Designing a minibinder for a DUF6262 family protein

A tyrosine on one of the target's helices sits in the middle of the binding site, with an arginine a turn away and a glutamine next door. The target is a DUF6262 family protein from Actinomycetes, possibly just one domain of it, and the binder is a helical miniprotein of 92 residues.

Target sequence: MTTTPTATRTAAALNARRSGIEKMLDRIREALRQMRRERAKITVAAVARRADVSRTFLYQNPTARQLVEDAATATSGQRVRDQAE

Starting binder: SRLFREAKRFFARNAGAFMDIAAGIENEEMRDLLDELMDAMAIANSRIVRELRRLVAGLSPERRALFDRAIERVERRFDDPALRRFLRYVRQ

Here is the predicted structure of the unmutated complex.
Amino acid sequence: MTTTPTATRTAAALNARRSGIEKMLDRIREALRQMRRERAKITVAAVARRADVSRTFLYQNPTARQLVEDAATATSGQRVRDQAE
Amino acid sequence: SRLFREAKRFFARNAGAFMDIAAGIENEEMRDLLDELMDAMAIANSRIVRELRRLVAGLSPERRALFDRAIERVERRFDDPALRRFLRYVRQ
Repeated sequence: MTTTPTATRTAAALNARRSGIEKMLDRIREALRQMRRERAKITVAAVARRADVSRTFLYQNPTARQLVEDAATATSGQRVRDQAE
Repeated sequence: SRLFREAKRFFARNAGAFMDIAAGIENEEMRDLLDELMDAMAIANSRIVRELRRLVAGLSPERRALFDRAIERVERRFDDPALRRFLRYVRQ
């Protein structure tokens, strides 16, 4: 533990930010699981409401955007192709 | 598709400005139509863009006018060739 007070505060601030982002991503993952069980339509707006995250976060965070894209594709496109008559 | 990738990238860089445009729209139905465009641009895969085009093609004349007004505000705010090409594709 050989950090200066300034370096220690910067590290704590980065950890808090990362923790907040990870919590938002976890809420998105949980919302998507619930919406899949309900067979709800996956849209950015619906996920934002269910996960209690801003639409801006979903639009701008690459991981969040990819989670929604993957879920929307799997529910509508791949499931339809996999279940073709 | 390069068209969809460029539109998606443009939206990601400018999402705040799109949200500001939406917040300035008082008509709820007009705002909802812009929200549909934003949701589609955020993901911009072939299925979602095809669904957006179907939605636009099926709008009543009244709702189509609202959609076109929302697009006009977006095009006034941004001077971007990739955005213009994407919006033209969606409206065909």

Every structure and effect here is computed, so each verdict comes from a prediction and none from an experiment. Each round applies one or more swaps to the reference, meaning the best design so far.

What does F11W do in the binder's first helix? The predicted effect is negative. F11 rests against that central tyrosine, the target's Y59, and with tryptophan the binder has no reliable placement. The larger ring may not fit the space.

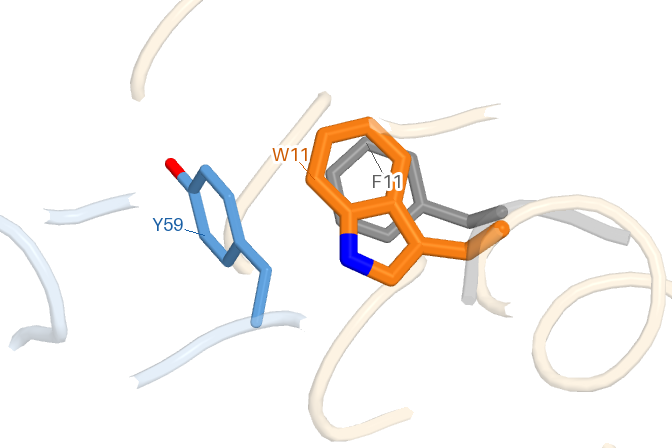
F11W beside the target's Y59, with the old side chain in gray, the new one in orange and target residues in blue. Throughout, dashed lines are the polar contacts of just the one model drawn; only those that persist from model to model count as bonds in the text.

Does R84D, in the fifth helix, matter? The predicted effect is neutral. Neither side chain keeps up a contact with the target, which probably explains why reversing the charge goes unnoticed. R84 stays.

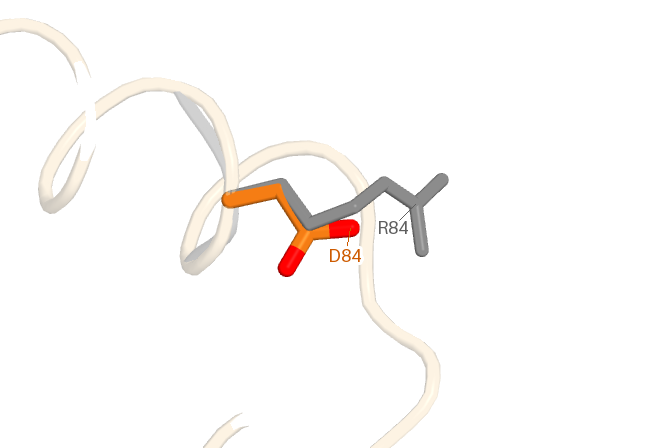
R84D, with no target residue near enough to draw.

How about G16P/M19L in the first helix? The pair has a positive predicted effect and becomes the reference. Glycine only grazes the target's Q60, whereas proline settles against it. Leucine keeps methionine's contacts with the target's R55 and Y59 and adds T56, while the backbone of binder A12 gains a hydrogen bond to Q60. Both new side chains are less flexible, which may help them nestle here, but the credit cannot be divided.

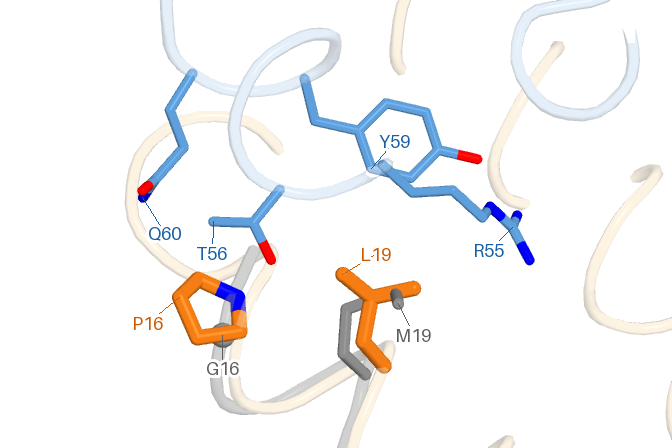
G16P/M19L with the target's R55, T56, Y59 and Q60.

What happens with L19E? The predicted effect is strongly negative. Leucine lies across the target's R55, T56 and Y59, and the glutamate variant finds no dependable pose. Despite the nearby arginine, this spot seems to call for a nonpolar side chain, since burying a charge means stripping away its water.

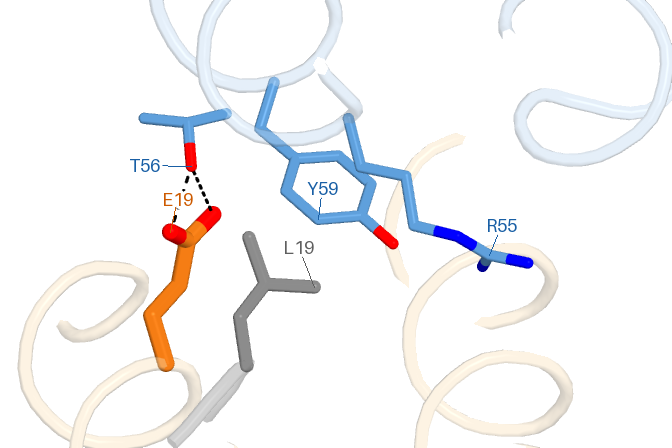
L19E with the target's R55, T56 and Y59.

And M38Q, in the second helix? Its predicted effect is also strongly negative. M38 only brushes the target's R55 and Y59, yet glutamine leaves the complex uncertain. So light a contact hardly explains the loss, though methionine may support the binder's own packing.

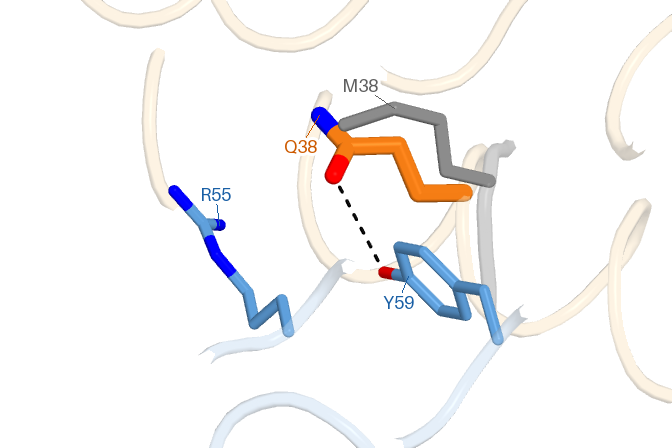
M38Q near the target's R55 and Y59.

What comes of D39I/R47N, in the second and third helices? A large negative effect is predicted. Binder D39 sits against the target's V44 and hydrogen bonds to its backbone and to Y59, while binder R47 leans on the target's S76. The variant cannot be placed with confidence. Isoleucine's side chain cannot form those hydrogen bonds, making it a suspect, but either swap could be responsible.

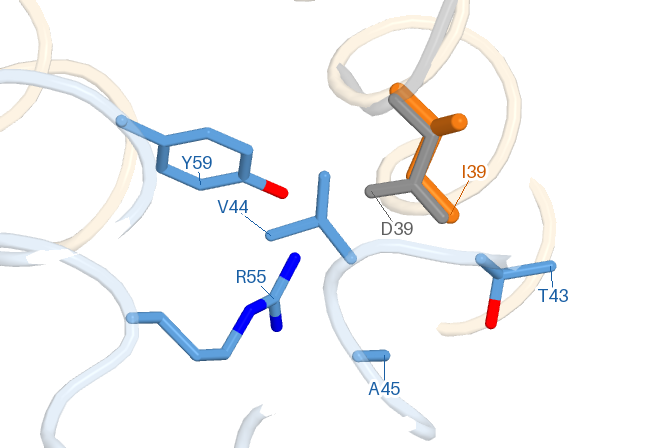
D39I with the target's T43, V44, A45, R55 and Y59.

How does D35E/R47Y fare? The prediction is negative. Binder position 35 keeps its salt bridge to the target's R55, and binder M38 now presses on Y59. Tyrosine at 47 merely skims the target's S76 and R79, where arginine made firm contact with S76. This round alone cannot separate the swaps.

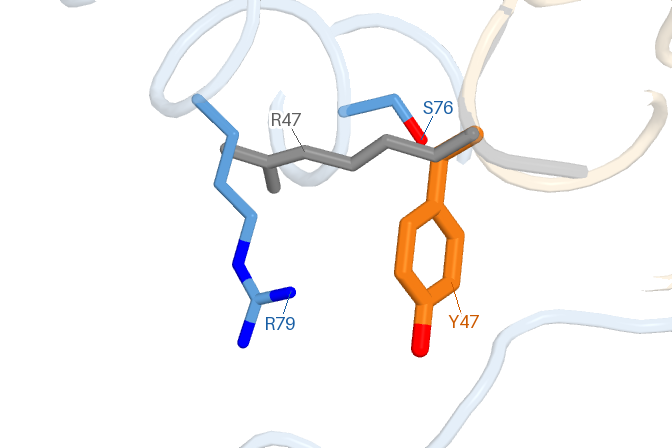
R47Y near the target's S76 and R79.

What about N45D, in the loop after the second helix? The predicted effect is neutral, so asparagine stays. Its hydrogen bond to the target's T73 gives way to plain contact with the same residue. Aspartate's similar size and polarity may make it an adequate substitute.

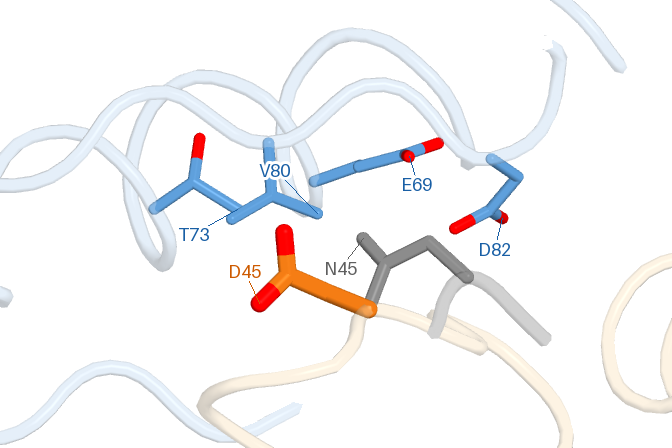
N45D with the target's E69, T73 and V80.

Where does P16M lead? To a sharply negative predicted effect. Proline sits against the target's Q60, and with methionine no convincing arrangement emerges. Since the starting design docks with glycine here, the long side chain may be too much for a tight spot.

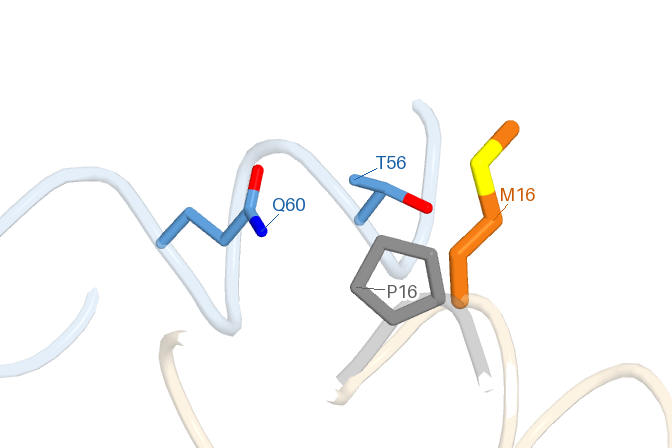
P16M with the target's T56 and Q60.

What does D35E do by itself? The predicted effect is negative. Glutamate still pairs with the target's R55 and also lies along it, and binder M38 again meets Y59, but binder D39 loses its hydrogen bond to the target's V44 backbone. The extra carbon may nudge the helix out of position. This swap could therefore account for the earlier loss with D35E/R47Y.

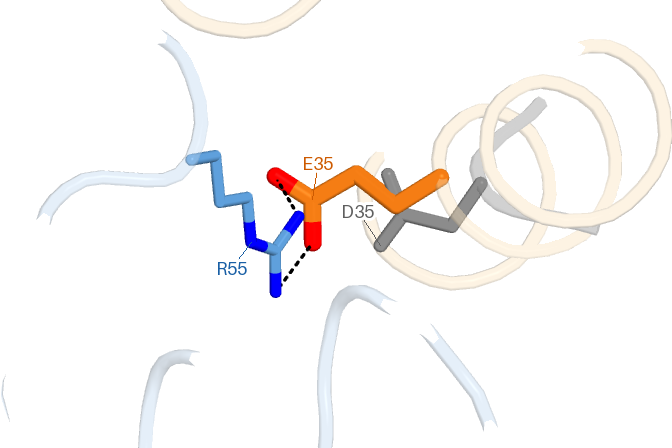
D35E with the target's R55.

And D39R? The effect is predicted to be strongly negative. Aspartate accepts hydrogen bonds from the target's V44 backbone and Y59, and with arginine the pose becomes unreliable. Arginine is long, positive and a donor, so like isoleucine it probably cannot do the job of a short acceptor.

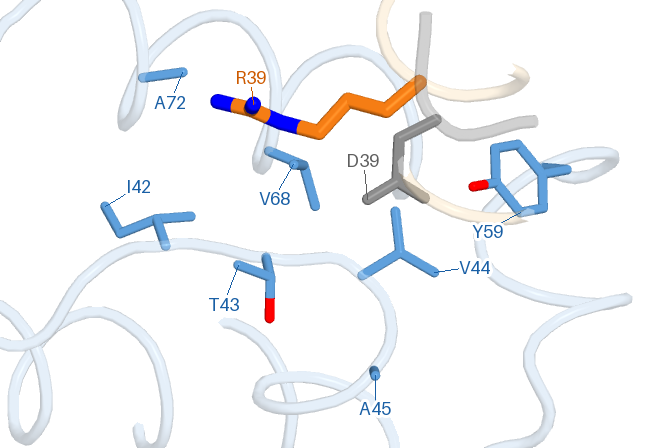
D39R with the target's V44, A45, Y59, V68 and A72.

What does L52F bring to the third helix? A positive predicted effect, and it joins G16P/M19L in the reference. Neither leucine nor phenylalanine has a lasting contact with the target, so the interface offers no explanation. Better packing within the binder is one possibility.

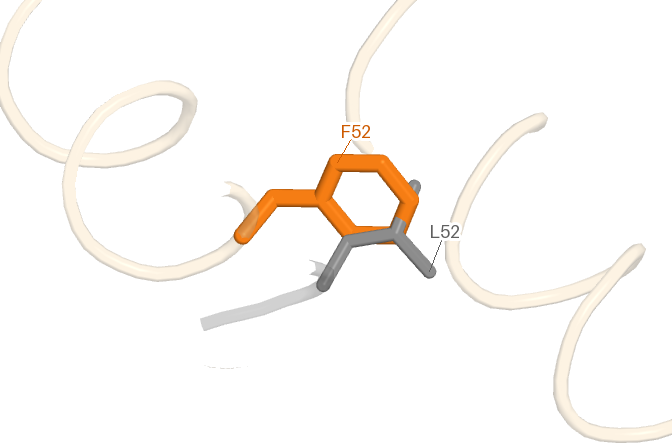
L52F, with no target residue close enough to show.

How does R13F turn out in the first helix? The prediction is strongly negative. Both side chains only graze the target's Q60. Farther away, binder D39 picks up a contact with the target's T43 and loses its hydrogen bond to Y59. That loss may matter, but the contacts do not show how the swap causes it.

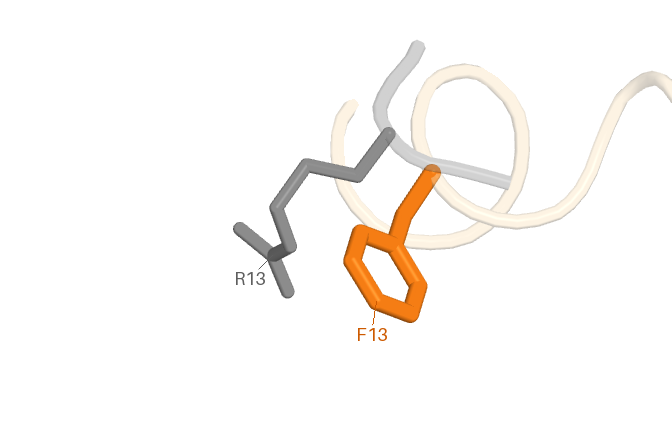
R13F, with no target residue within drawing range.

What about F11A/P16Q? Together they have a large negative predicted effect. Alanine gives up phenylalanine's contact with the target's Y59. Glutamine hydrogen bonds to the target's T56 where proline lay against Q60, and binder L19 loses touch with T56. The new bond apparently cannot repay the lost packing, though neither swap can be singled out.

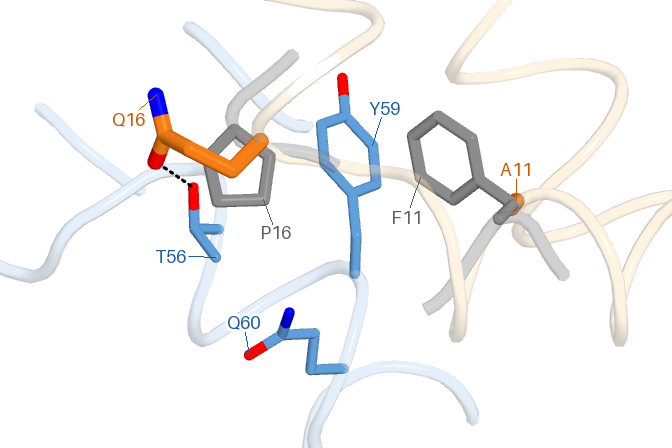
F11A/P16Q with the target's T56, Y59 and Q60.

Does K8N, early in the first helix, change anything? Yes, the predicted effect is negative. Lysine forms a salt bridge with the target's E69, while the shorter, uncharged asparagine holds no regular contact. Losing that charge pair is the likely cost.

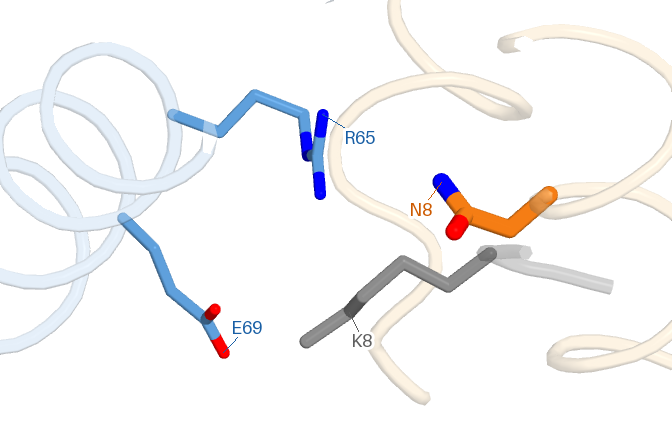
K8N near the target's R65 and E69.

What follows from E36F in the second helix? A steep negative effect, by prediction. Glutamate pairs with K41 in a target loop, and the phenylalanine variant has no trustworthy pose. An oily ring is presumably a poor replacement for the acid facing this lysine.

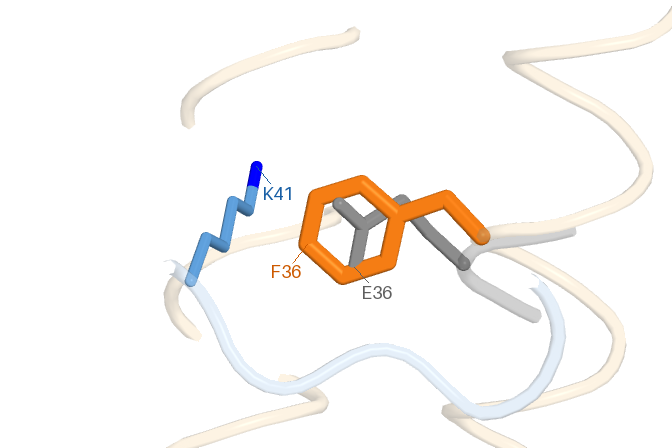
E36F with the target's K41.

How does A12G/I48A do, in the first and third helices? The predicted effect is heavily negative. Position 12 goes from a backbone hydrogen bond with the target's Q60 to a faint touch, and position 48 loses its contact with the target's A72. Binder I43 and N45 both let go of the target's E69 as well. Glycine tends to loosen helices and alanine removes nonpolar bulk, so either swap could contribute.

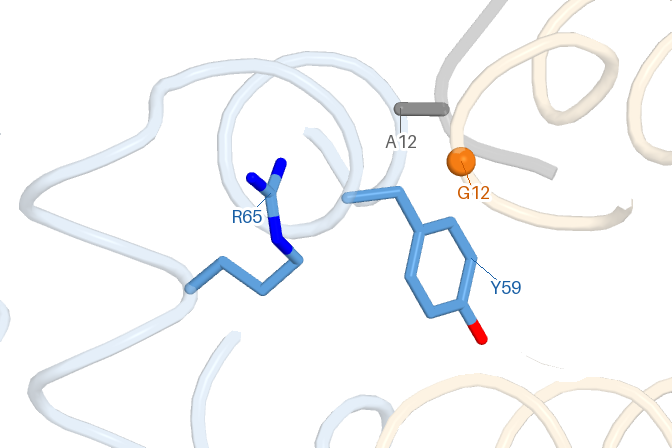
A12G with the target's Y59 and R65.

And N45V in the loop? This is predicted to be strongly negative. In the current reference, asparagine hydrogen bonds to the target's E69 and T73, while valine makes no stable contact. Binder I43 gains contacts with the target's V44 and V68, but binder L19 leaves R55 and binder E36 loses its salt bridge to K41, suggesting that the whole binder shifts. Given that aspartate is tolerated, polarity seems to matter more here than any particular bond.

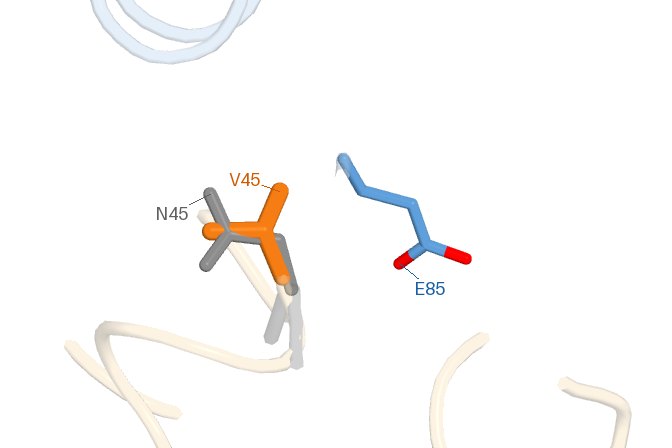
N45V, with the target's E85 drawn.

What does A12V do? Its predicted effect is strongly positive, and it becomes the reference. Valine keeps the backbone hydrogen bond to the target's Q60 and adds side chain contact with Q60 and R65, probably filling room that alanine leaves empty. The gain comes even though binder K8 now sits near the like charge of the target's R65.

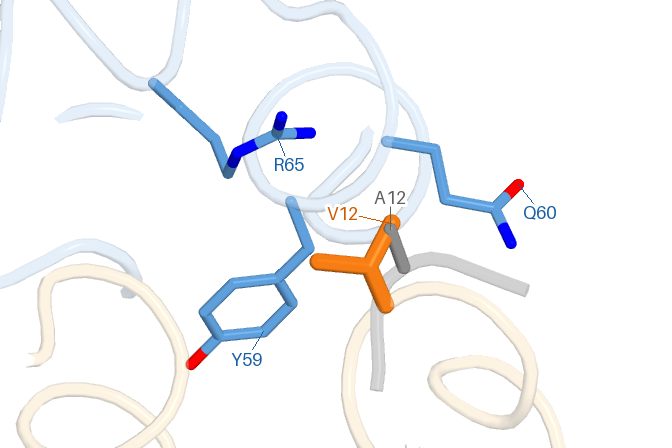
A12V with the target's Y59, Q60 and R65.

The best design overall carries A12V/G16P/M19L/L52F. It is predicted to do far better than the start, with a confidently modelled interface.

Final binder: SRLFREAKRFFVRNAPAFLDIAAGIENEEMRDLLDELMDAMAIANSRIVREFRRLVAGLSPERRALFDRAIERVERRFDDPALRRFLRYVRQ

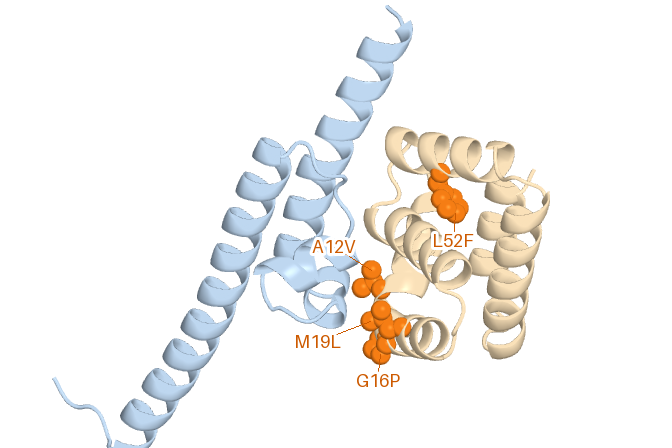
The final complex, with the target in pale blue, the binder in pale orange and the side chains that differ from the start as orange spheres.

For this target, the predictions favor a close nonpolar fit around its Y59, supplied by binder F11, A15, L19 and A42, with valine at binder position 12 against the target's Q60 and R65. A compact residue suits position 16, where proline arrives together with L19. Binder I43 and I48 extend the packing to the target's E69 and A72. Methionine at 38, arginine at 13 and phenylalanine at 52 are also preferred, for reasons the contacts leave unclear.

Around that patch, the predictions favor well-matched polar groups on the binder: aspartate at 39 for the target's V44 backbone and Y59, aspartate at 35 for R55, glutamate at 36 for K41, and a small polar residue at 45 near T73. Binder E51 meets the target's S76 and R79 in the final model, though no round tests it, and lysine does better than asparagine at binder position 8. The changes to avoid are a larger ring at 11, a long side chain at 16, an acid at 19, a longer acid at 35, arginine at 39, and nonpolar replacements at 36 or 45.